Client: How does a binder grip a surface where charged helices flank a strand offering backbone hydrogen bonds and hydrophobic side chains? My target is a bacterial DUF559 domain-containing protein: MTDRIFNKNKTKEKRRSLRQKETEAEKITWNRLRGRKFMELKFRRQYSIGEYIVDFYCPELNLVVEIDGLIHFRKENREYDKVRTEFINSLGIKVVRFRNKEVLEDIDTVLAKLKDYISDKR

My starting nanobody, numbered sequentially along the chain, is: QVQLVESGGGSVQAGGSLRLSCVASGDISSVVAMGWFRQAPGKEREGVAALLTDDGRTYYADSVKGRFTVSLDNAKNTVYLQMNSLKPEDTALYYCAAVTRRDWNSVVLEYEPYWGQGTQVTVSA

Predicted structure:
Amino acid sequence: MTDRIFNKNKTKEKRRSLRQKETEAEKITWNRLRGRKFMELKFRRQYSIGEYIVDFYCPELNLVVEIDGLIHFRKENREYDKVRTEFINSLGIKVVRFRNKEVLEDIDTVLAKLKDYISDKR
Amino acid sequence: QVQLVESGGGSVQAGGSLRLSCVASGDISSVVAMGWFRQAPGKEREGVAALLTDDGRTYYADSVKGRFTVSLDNAKNTVYLQMNSLKPEDTALYYCAAVTRRDWNSVVLEYEPYWGQGTQVTVSA
């Protein structure tokens, strides 16, 4: 009779693992952005724009940087992100996103590609 | 680039209806959302309605729910805002908006807004 309980626990553990990976990707990225360590730019973490909280915000560039999550079966998160992006853009703020997997696997490449983007826009 | 051209604004008495149109042109294959914003004199621009282009889901400001309907005609690349039971507080300059999503490089997903010029809606008591 453990199959029923085991299946619930596996689902809960899978959700915890995915959320932990999202938190870790945010921590890895923040450790590289904070203290003007990236391109001497100031980033703010968990910054409020209107009623929304964004992962990272750079005031000097009016740029939001977010890490796209691995939870693909939650449609509400995807739709919420699109509506949220539309609102943030309405304030004249650009949004860029990175995949969570890219950050976990190779943060140096993610930052190099972000640098390419920012350099092109300056 | 995406160009947006609004039409259908005008004057109407309270309780009346208007239908706004917004034709999108240019590089529209990258558009992931379209919608309507409005700005009344002395107020900040606010979202009215939005539509996701991939599955047609819609979102509305609380102040317009049940009265306004946003829709998309993919064949004409046109988004509409049907406005019913209009009130004087709906008076505003209405803007069509679109958001594009692009793979800017192998890692960066860029979201960028585009705006129309606006069309005036005036609702008299």

Consultant: It has to suit each kind of chemistry in the right place. All structures and binding changes here are computational predictions, not observations. We compare each mutant with the parent, the best design so far.

Client: Pick the word for binding with Y59R in CDR2 and W104Y and P113M in CDR3: stronger or weaker?

Consultant: Stronger, by prediction, so this becomes the parent. Binder Arg59 keeps the contact with target Val83 and adds a salt bridge to target Glu79. Binder Tyr104 gives up tryptophan's contact with target Asp116 but hydrogen-bonds to target Asp120. Where proline met only target Asn89, the longer methionine also reaches Glu86 and Ser90. Any of these could contribute.

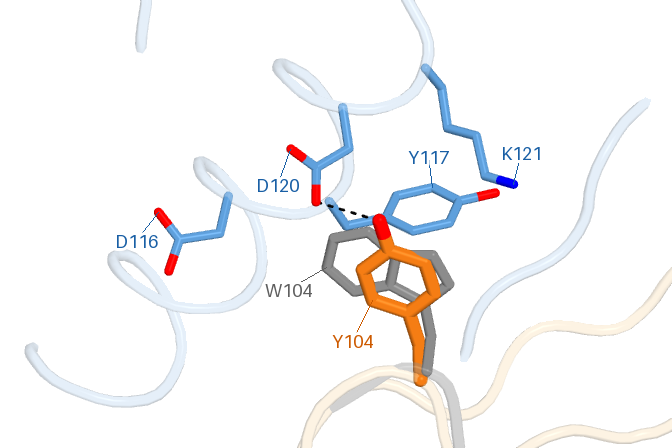
W104Y beside target Asp116, Tyr117, Asp120 and Lys121, with the old side chain gray, the new orange and target residues blue. Each close-up shows one of several predicted models, with close polar atoms joined by dashes; the description keeps to bonds found in a majority of the models.

Client: Would R59N, V99R and E112N compromise the hold?

Consultant: Yes, it is predicted to loosen, so the parent stays. The shorter binder Asn59 loses target Glu79 and Val83. Binder Arg99 only grazes target Lys82 and Glu86, whereas valine rested against Glu86, and binder 112 remains marginal. The nanobody also shifts, pulling its Phe37 and Leu52 out of their contacts.

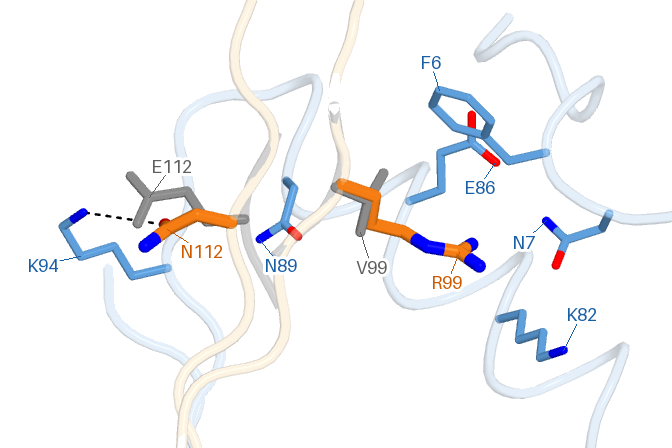
V99R and E112N near target Lys82, Glu86, Asn89 and Lys94, with the old binder overlaid on the new pose.

Client: True or false: L52N, V99Y and V108D strengthen binding.

Consultant: False; predicted binding is far weaker, with no reliable placement. In the parent, Leu52 lies against target Glu79 and Lys82, Val99 against target Glu86, and Val108 among target Val96, Lys113 and Tyr117. Burying a carboxylate in that largely hydrophobic patch is plausibly costly, though V108D is not isolated.

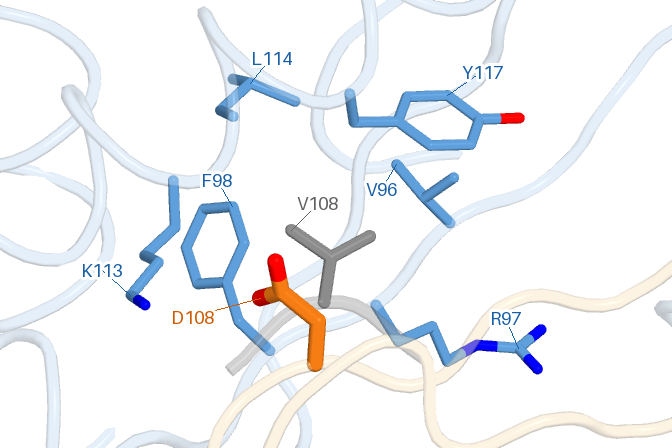
V108D overlaid on the parent's pose, near target Val96, Phe98, Lys113 and Tyr117.

Client: Is the interaction likely to be reinforced by I28T, D55S and E112L?

Consultant: Yes, greatly in the model, and all three carry forward. Binder Leu112 rests against target Lys94, probably using its hydrocarbon stem, where glutamate only brushed target Asn89. Binder Ser55 skims target Glu79, and removing an acid there may ease repulsion. Binder 28, in CDR1, stays out of contact. The gain comes despite binder Arg59 losing its bridge to target Glu79.

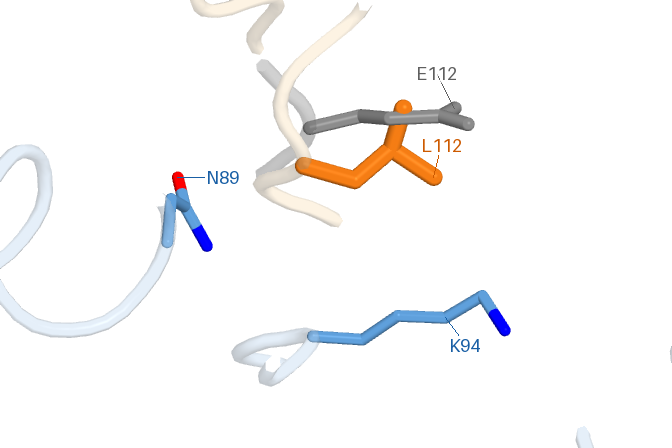
E112L beside target Asn89 and Lys94.

Client: Would a mutant with D54E, R57N and L109Y be preferred over the parent?

Consultant: No, the parent is expected to bind far better. Its Asp54 and Arg57 form salt bridges with target Lys82 and Glu79, and its Leu109 pairs backbone to backbone with target Arg97. The mutant has no dependable structure, so contacts cannot explain the drop.

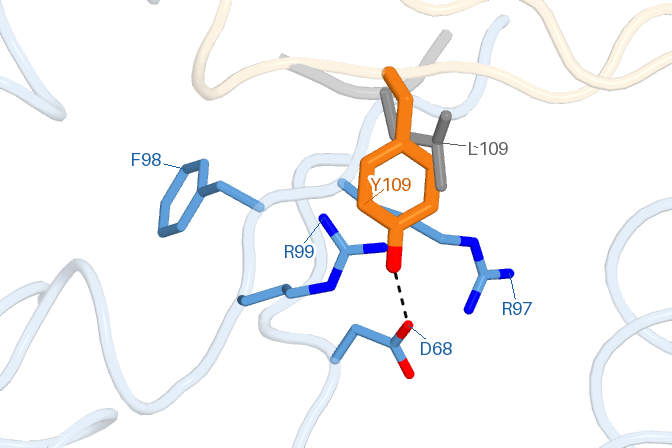
L109Y near target Asp68, Arg97, Phe98 and Arg99.

Client: Stronger or weaker with A50Y, N105Y and M113I?

Consultant: Far weaker, as computed, with no convincing docking. The parent's Ala50 just reaches target Glu86, its Asn105 hydrogen-bonds to the backbone of target Lys113, and its Met113 covers target Asn89 and Ser90. Two bulky tyrosines could crowd the interface and sacrifice that hydrogen bond.

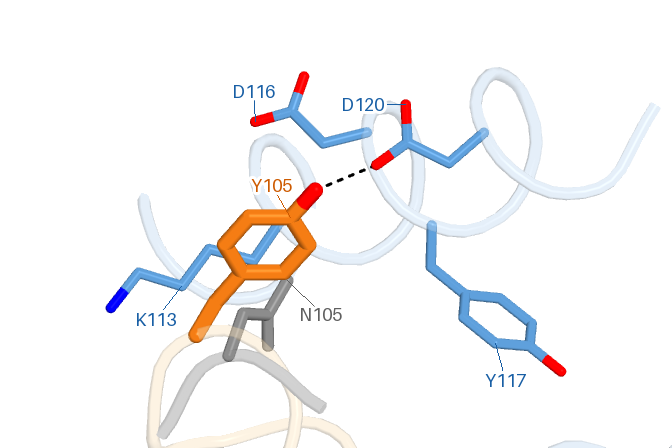
N105Y near target Lys113, Asp116, Tyr117 and Asp120.

Client: Would D54E, R101S and D103L compromise the hold?

Consultant: Unlikely; the modelled hold tightens, making this the parent. Binder Glu54 keeps aspartate's salt bridge to target Lys82, and binder Tyr104 gains contact with target Lys121. CDR3 positions 101 and 103 have no lasting contact before or after, so any effect from them is presumably indirect.

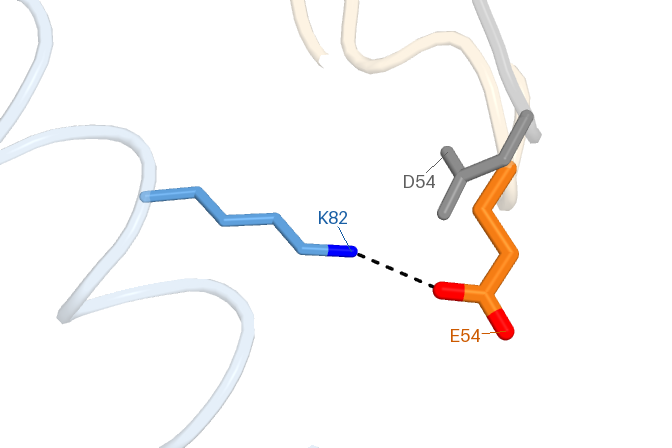
D54E beside target Lys82.

Client: True or false: V31I, R57N and L109Y strengthen binding.

Consultant: False; predicted binding is essentially unchanged, and the parent stays. Binder Asn57 trades a salt bridge with target Glu79 for a hydrogen bond. Binder Tyr109 keeps the backbone pairing and lays its ring against target Arg97 and Arg99, while binder 31 remains off the interface. Gains and losses may cancel.

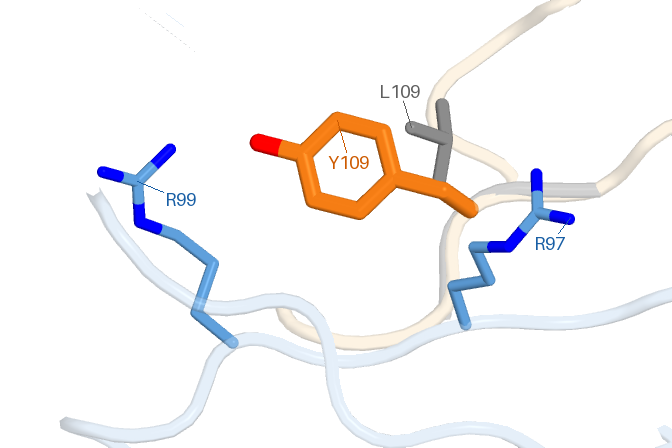
L109Y beside target Arg97 and Arg99.

Client: Do S55T, Y104F and M113P reinforce the interaction?

Consultant: No, they are predicted to undermine it badly, leaving the placement uncertain. Phenylalanine lacks the hydroxyl that binder Tyr104 offers target Asp120. Proline probably cannot span target Glu86, Asn89 and Ser90 as methionine does, and threonine's extra methyl might disturb binder Ser55's hydrogen bond to target Glu79.

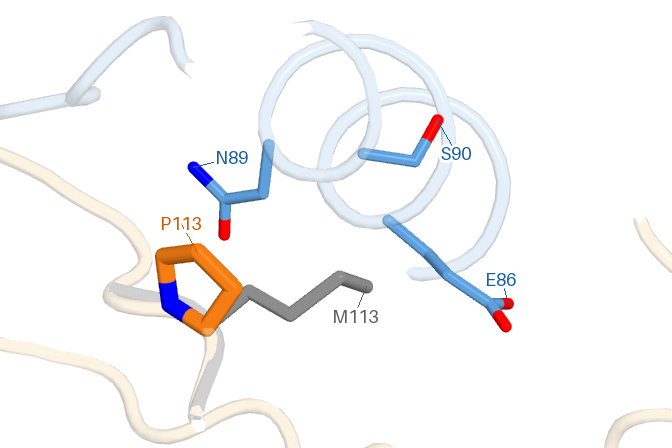
M113P overlaid on the parent's pose, near target Glu86, Asn89 and Ser90.

Client: Would L109W, E110F and Y111H be preferred over the parent?

Consultant: No, the parent is far ahead in the predictions, and the mutant finds no settled orientation. These swaps alter the stretch paired with the target strand at Val95 and Arg97. Phenylalanine cannot reproduce binder Glu110's hydrogen bond to target Tyr117 or salt bridge to target Lys121. Histidine offers less surface than binder Tyr111 to target Thr85, Val95 and Arg97.

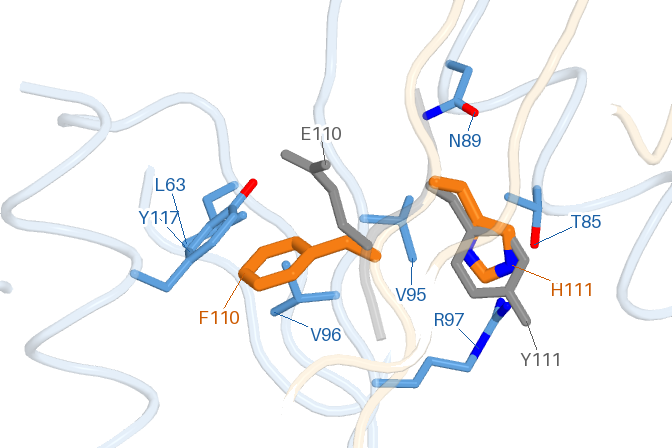
Y111H and E110F overlaid on the parent's pose, near target Thr85, Val95, Arg97 and Tyr117.

Client: Which word fits L52V, L109E and Y111K: stronger or weaker?

Consultant: Weaker, by a wide predicted margin, and the nanobody moves. The backbone hydrogen bonds survive, but binder Lys111 loses tyrosine's packing with target Thr85 and Val95 and puts positive charge beside target Arg97. The smaller binder Val52 leaves target Glu79 and scarcely reaches Lys82. Backbone pairing alone seems insufficient.

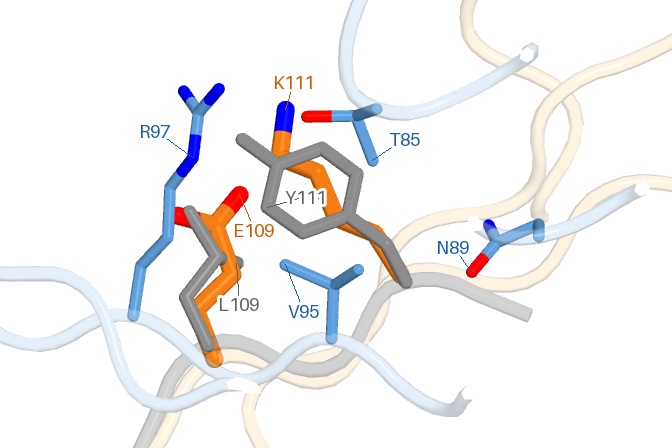
Y111K and L109E near target Thr85, Asn89, Val95 and Arg97.

Client: Would L103R, V107F and L112E compromise the hold?

Consultant: Yes, severely, according to the model. Binder Arg103 brings a like charge near target Arg99. Binder Phe107 keeps valine's contacts and adds target Glu102 and Thr109, while binder Glu112 replaces packing against target Lys94 with a salt bridge. Binder Tyr111 loses its backbone hydrogen bond to target Asn89. Extra contacts need not mean a better fit.

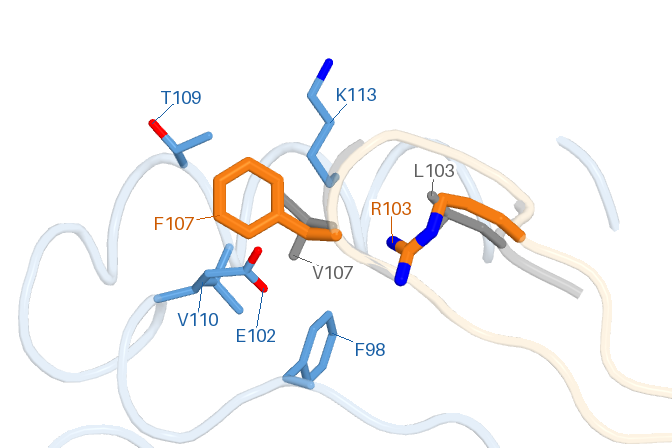
V107F and L103R with target Phe98, Glu102, Thr109, Val110 and Lys113.

Client: True or false: V32T, R57N and L109Y strengthen binding.

Consultant: True, computed binding improves, and this becomes the parent. Again binder Asn57 hydrogen-bonds to target Glu79 in place of a salt bridge, and binder Tyr109 adds packing against target Arg97. That pair gave no gain alongside V31I, so the CDR1 swap appears to make the difference. Neither CDR1 position holds a target contact, leaving the reason unclear.

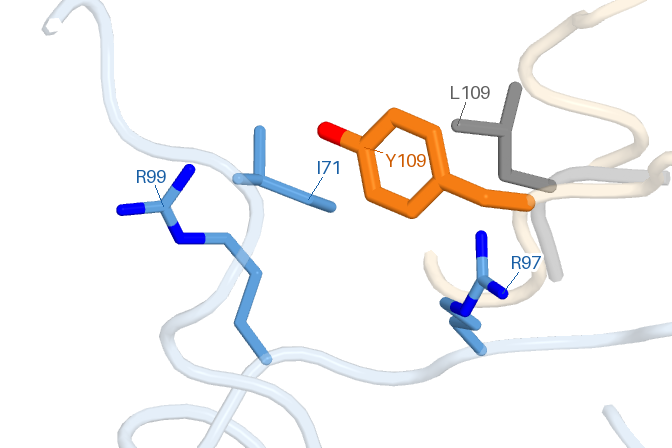
L109Y near target Ile71, Arg97 and Arg99.

Client: Is the interaction reinforced by N57Y, R59L and L112E?

Consultant: No, it is expected to weaken sharply. Binder Tyr57 and Leu59 both lean on target Val83, but the hydrogen bond to target Glu79 and the parent's Arg59 salt bridge to target Glu86 disappear. Binder Glu112 hardly meets target Lys94, and once more binder Tyr111 loses its bond to target Asn89. The added packing apparently fails to compensate.

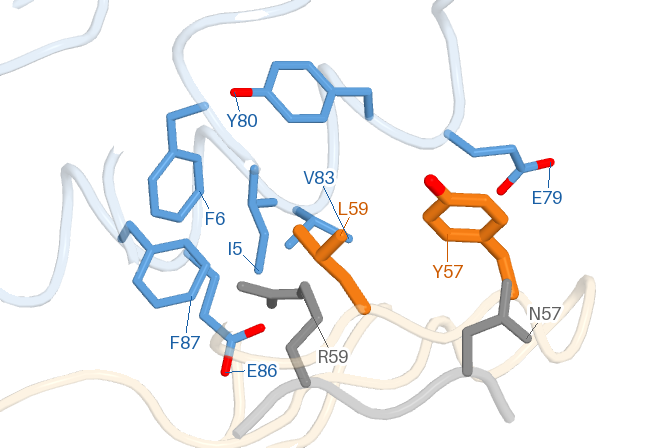
R59L and N57Y near target Phe6, Glu79, Val83 and Glu86.

Client: Would R59M, N105G and E110S be preferred over the parent?

Consultant: No, predictions strongly favor the parent and cannot place the mutant reliably. The swaps remove side chains that bond to target Glu86, the Lys113 backbone, Tyr117 and Lys121. Glycine may also slacken CDR3, but these effects cannot be separated.

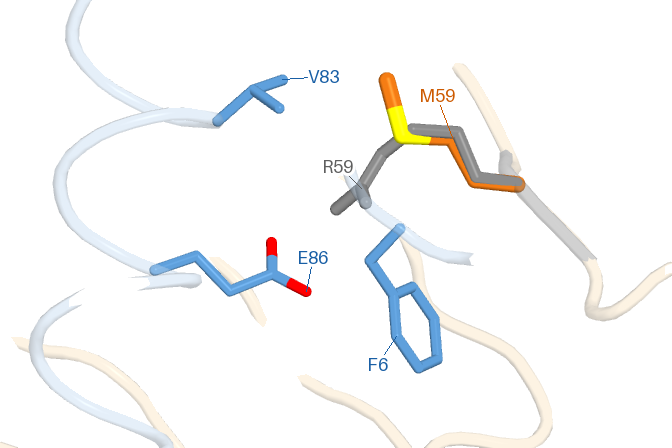
R59M overlaid on the parent's pose, near target Phe6, Val83 and Glu86.

Client: Stronger or weaker with S55H, N105L and Y111Q?

Consultant: Much weaker in the model, with no trustworthy arrangement. Leucine's side chain cannot hydrogen-bond to target Lys113 as asparagine's can, and glutamine lacks the ring lying against target Thr85, Val95 and Arg97. Histidine may also fit less well than serine beside target Glu79.

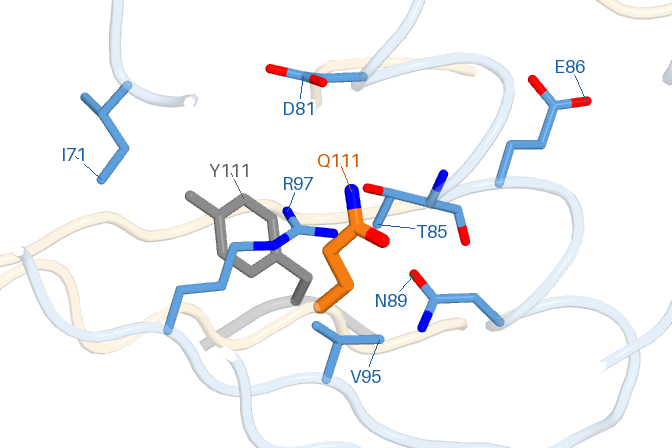
Y111Q overlaid on the parent's pose, near target Thr85, Asn89, Val95 and Arg97.

Client: Would S55D, Y104D and Y109M compromise the hold?

Consultant: Yes, the predicted loss is large, and no clear binding mode emerges. The aspartates replace hydrogen-bond partners of target Glu79 and Asp120, so repulsion is plausible at both. The binder also gives up the rings that meet target Tyr117 and Arg97.

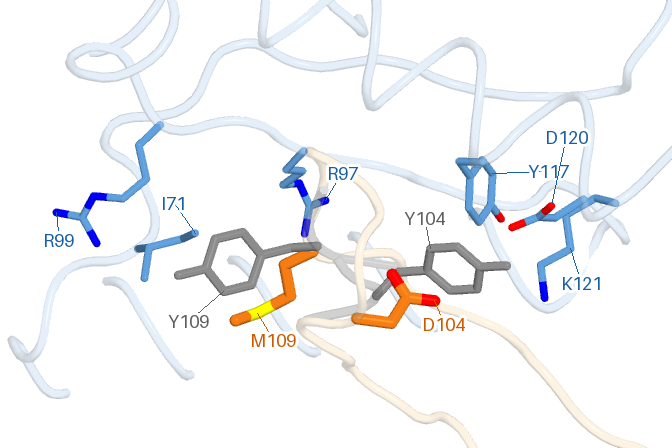
Y109M and Y104D overlaid on the parent's pose, near target Arg97, Tyr117, Asp120 and Lys121.

Client: Which design is best overall?

Consultant: The parent that gains V32T, R57N and L109Y, predicted to bind far better than the start, with a confidently modelled interface. It also carries I28T, D54E, D55S, Y59R, R101S, D103L, W104Y, E112L and P113M: QVQLVESGGGSVQAGGSLRLSCVASGDTSSVTAMGWFRQAPGKEREGVAALLTESGNTRYADSVKGRFTVSLDNAKNTVYLQMNSLKPEDTALYYCAAVTSRLYNSVVYEYLMYWGQGTQVTVSA

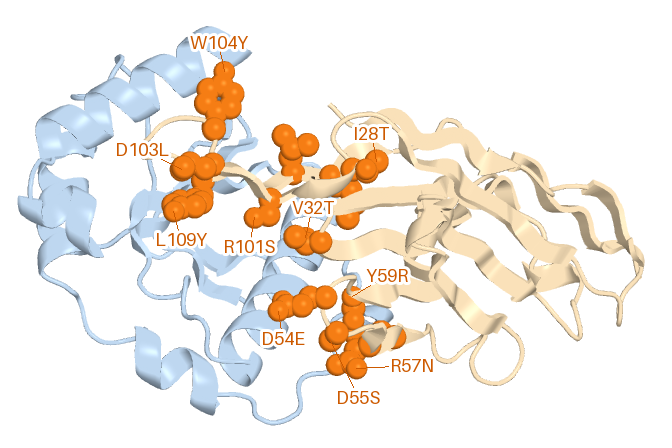
The final complex, target pale blue and binder pale orange, with side chains that differ from the start as orange spheres.

Client: So what does this target want from a binder?

Consultant: The predictions favor a CDR3 whose positions 109 and 111 pair with the backbone of target Arg97 and Val95, with tyrosine at 111 and tyrosine or leucine at 109. Binder Val107 and Val108 cover the hydrophobic patch around target Phe98. Around them, binder Tyr104, Asn105 and Glu110 supply polar bonds to the target helix running through Lys113 to Lys121, while binder Leu112 and Met113 offer nonpolar surface to target Lys94, Asn89 and Ser90.

In CDR2, they favor an acid at 54 for target Arg78 and Lys82, leucine at 52 against that lysine, small neutral hydrogen-bond donors at 55 and 57 for target Glu79, and arginine at 59 for target Glu86.

They disfavor mutants that put acids at binder 55, 104, 108 or 112, or replace binder Asn105, Glu110 or Tyr111. Because swaps come in groups, each preference is an inference, and context matters: D54E, R57N and L109Y fare very poorly together on one parent, yet all three belong to the best predicted binder.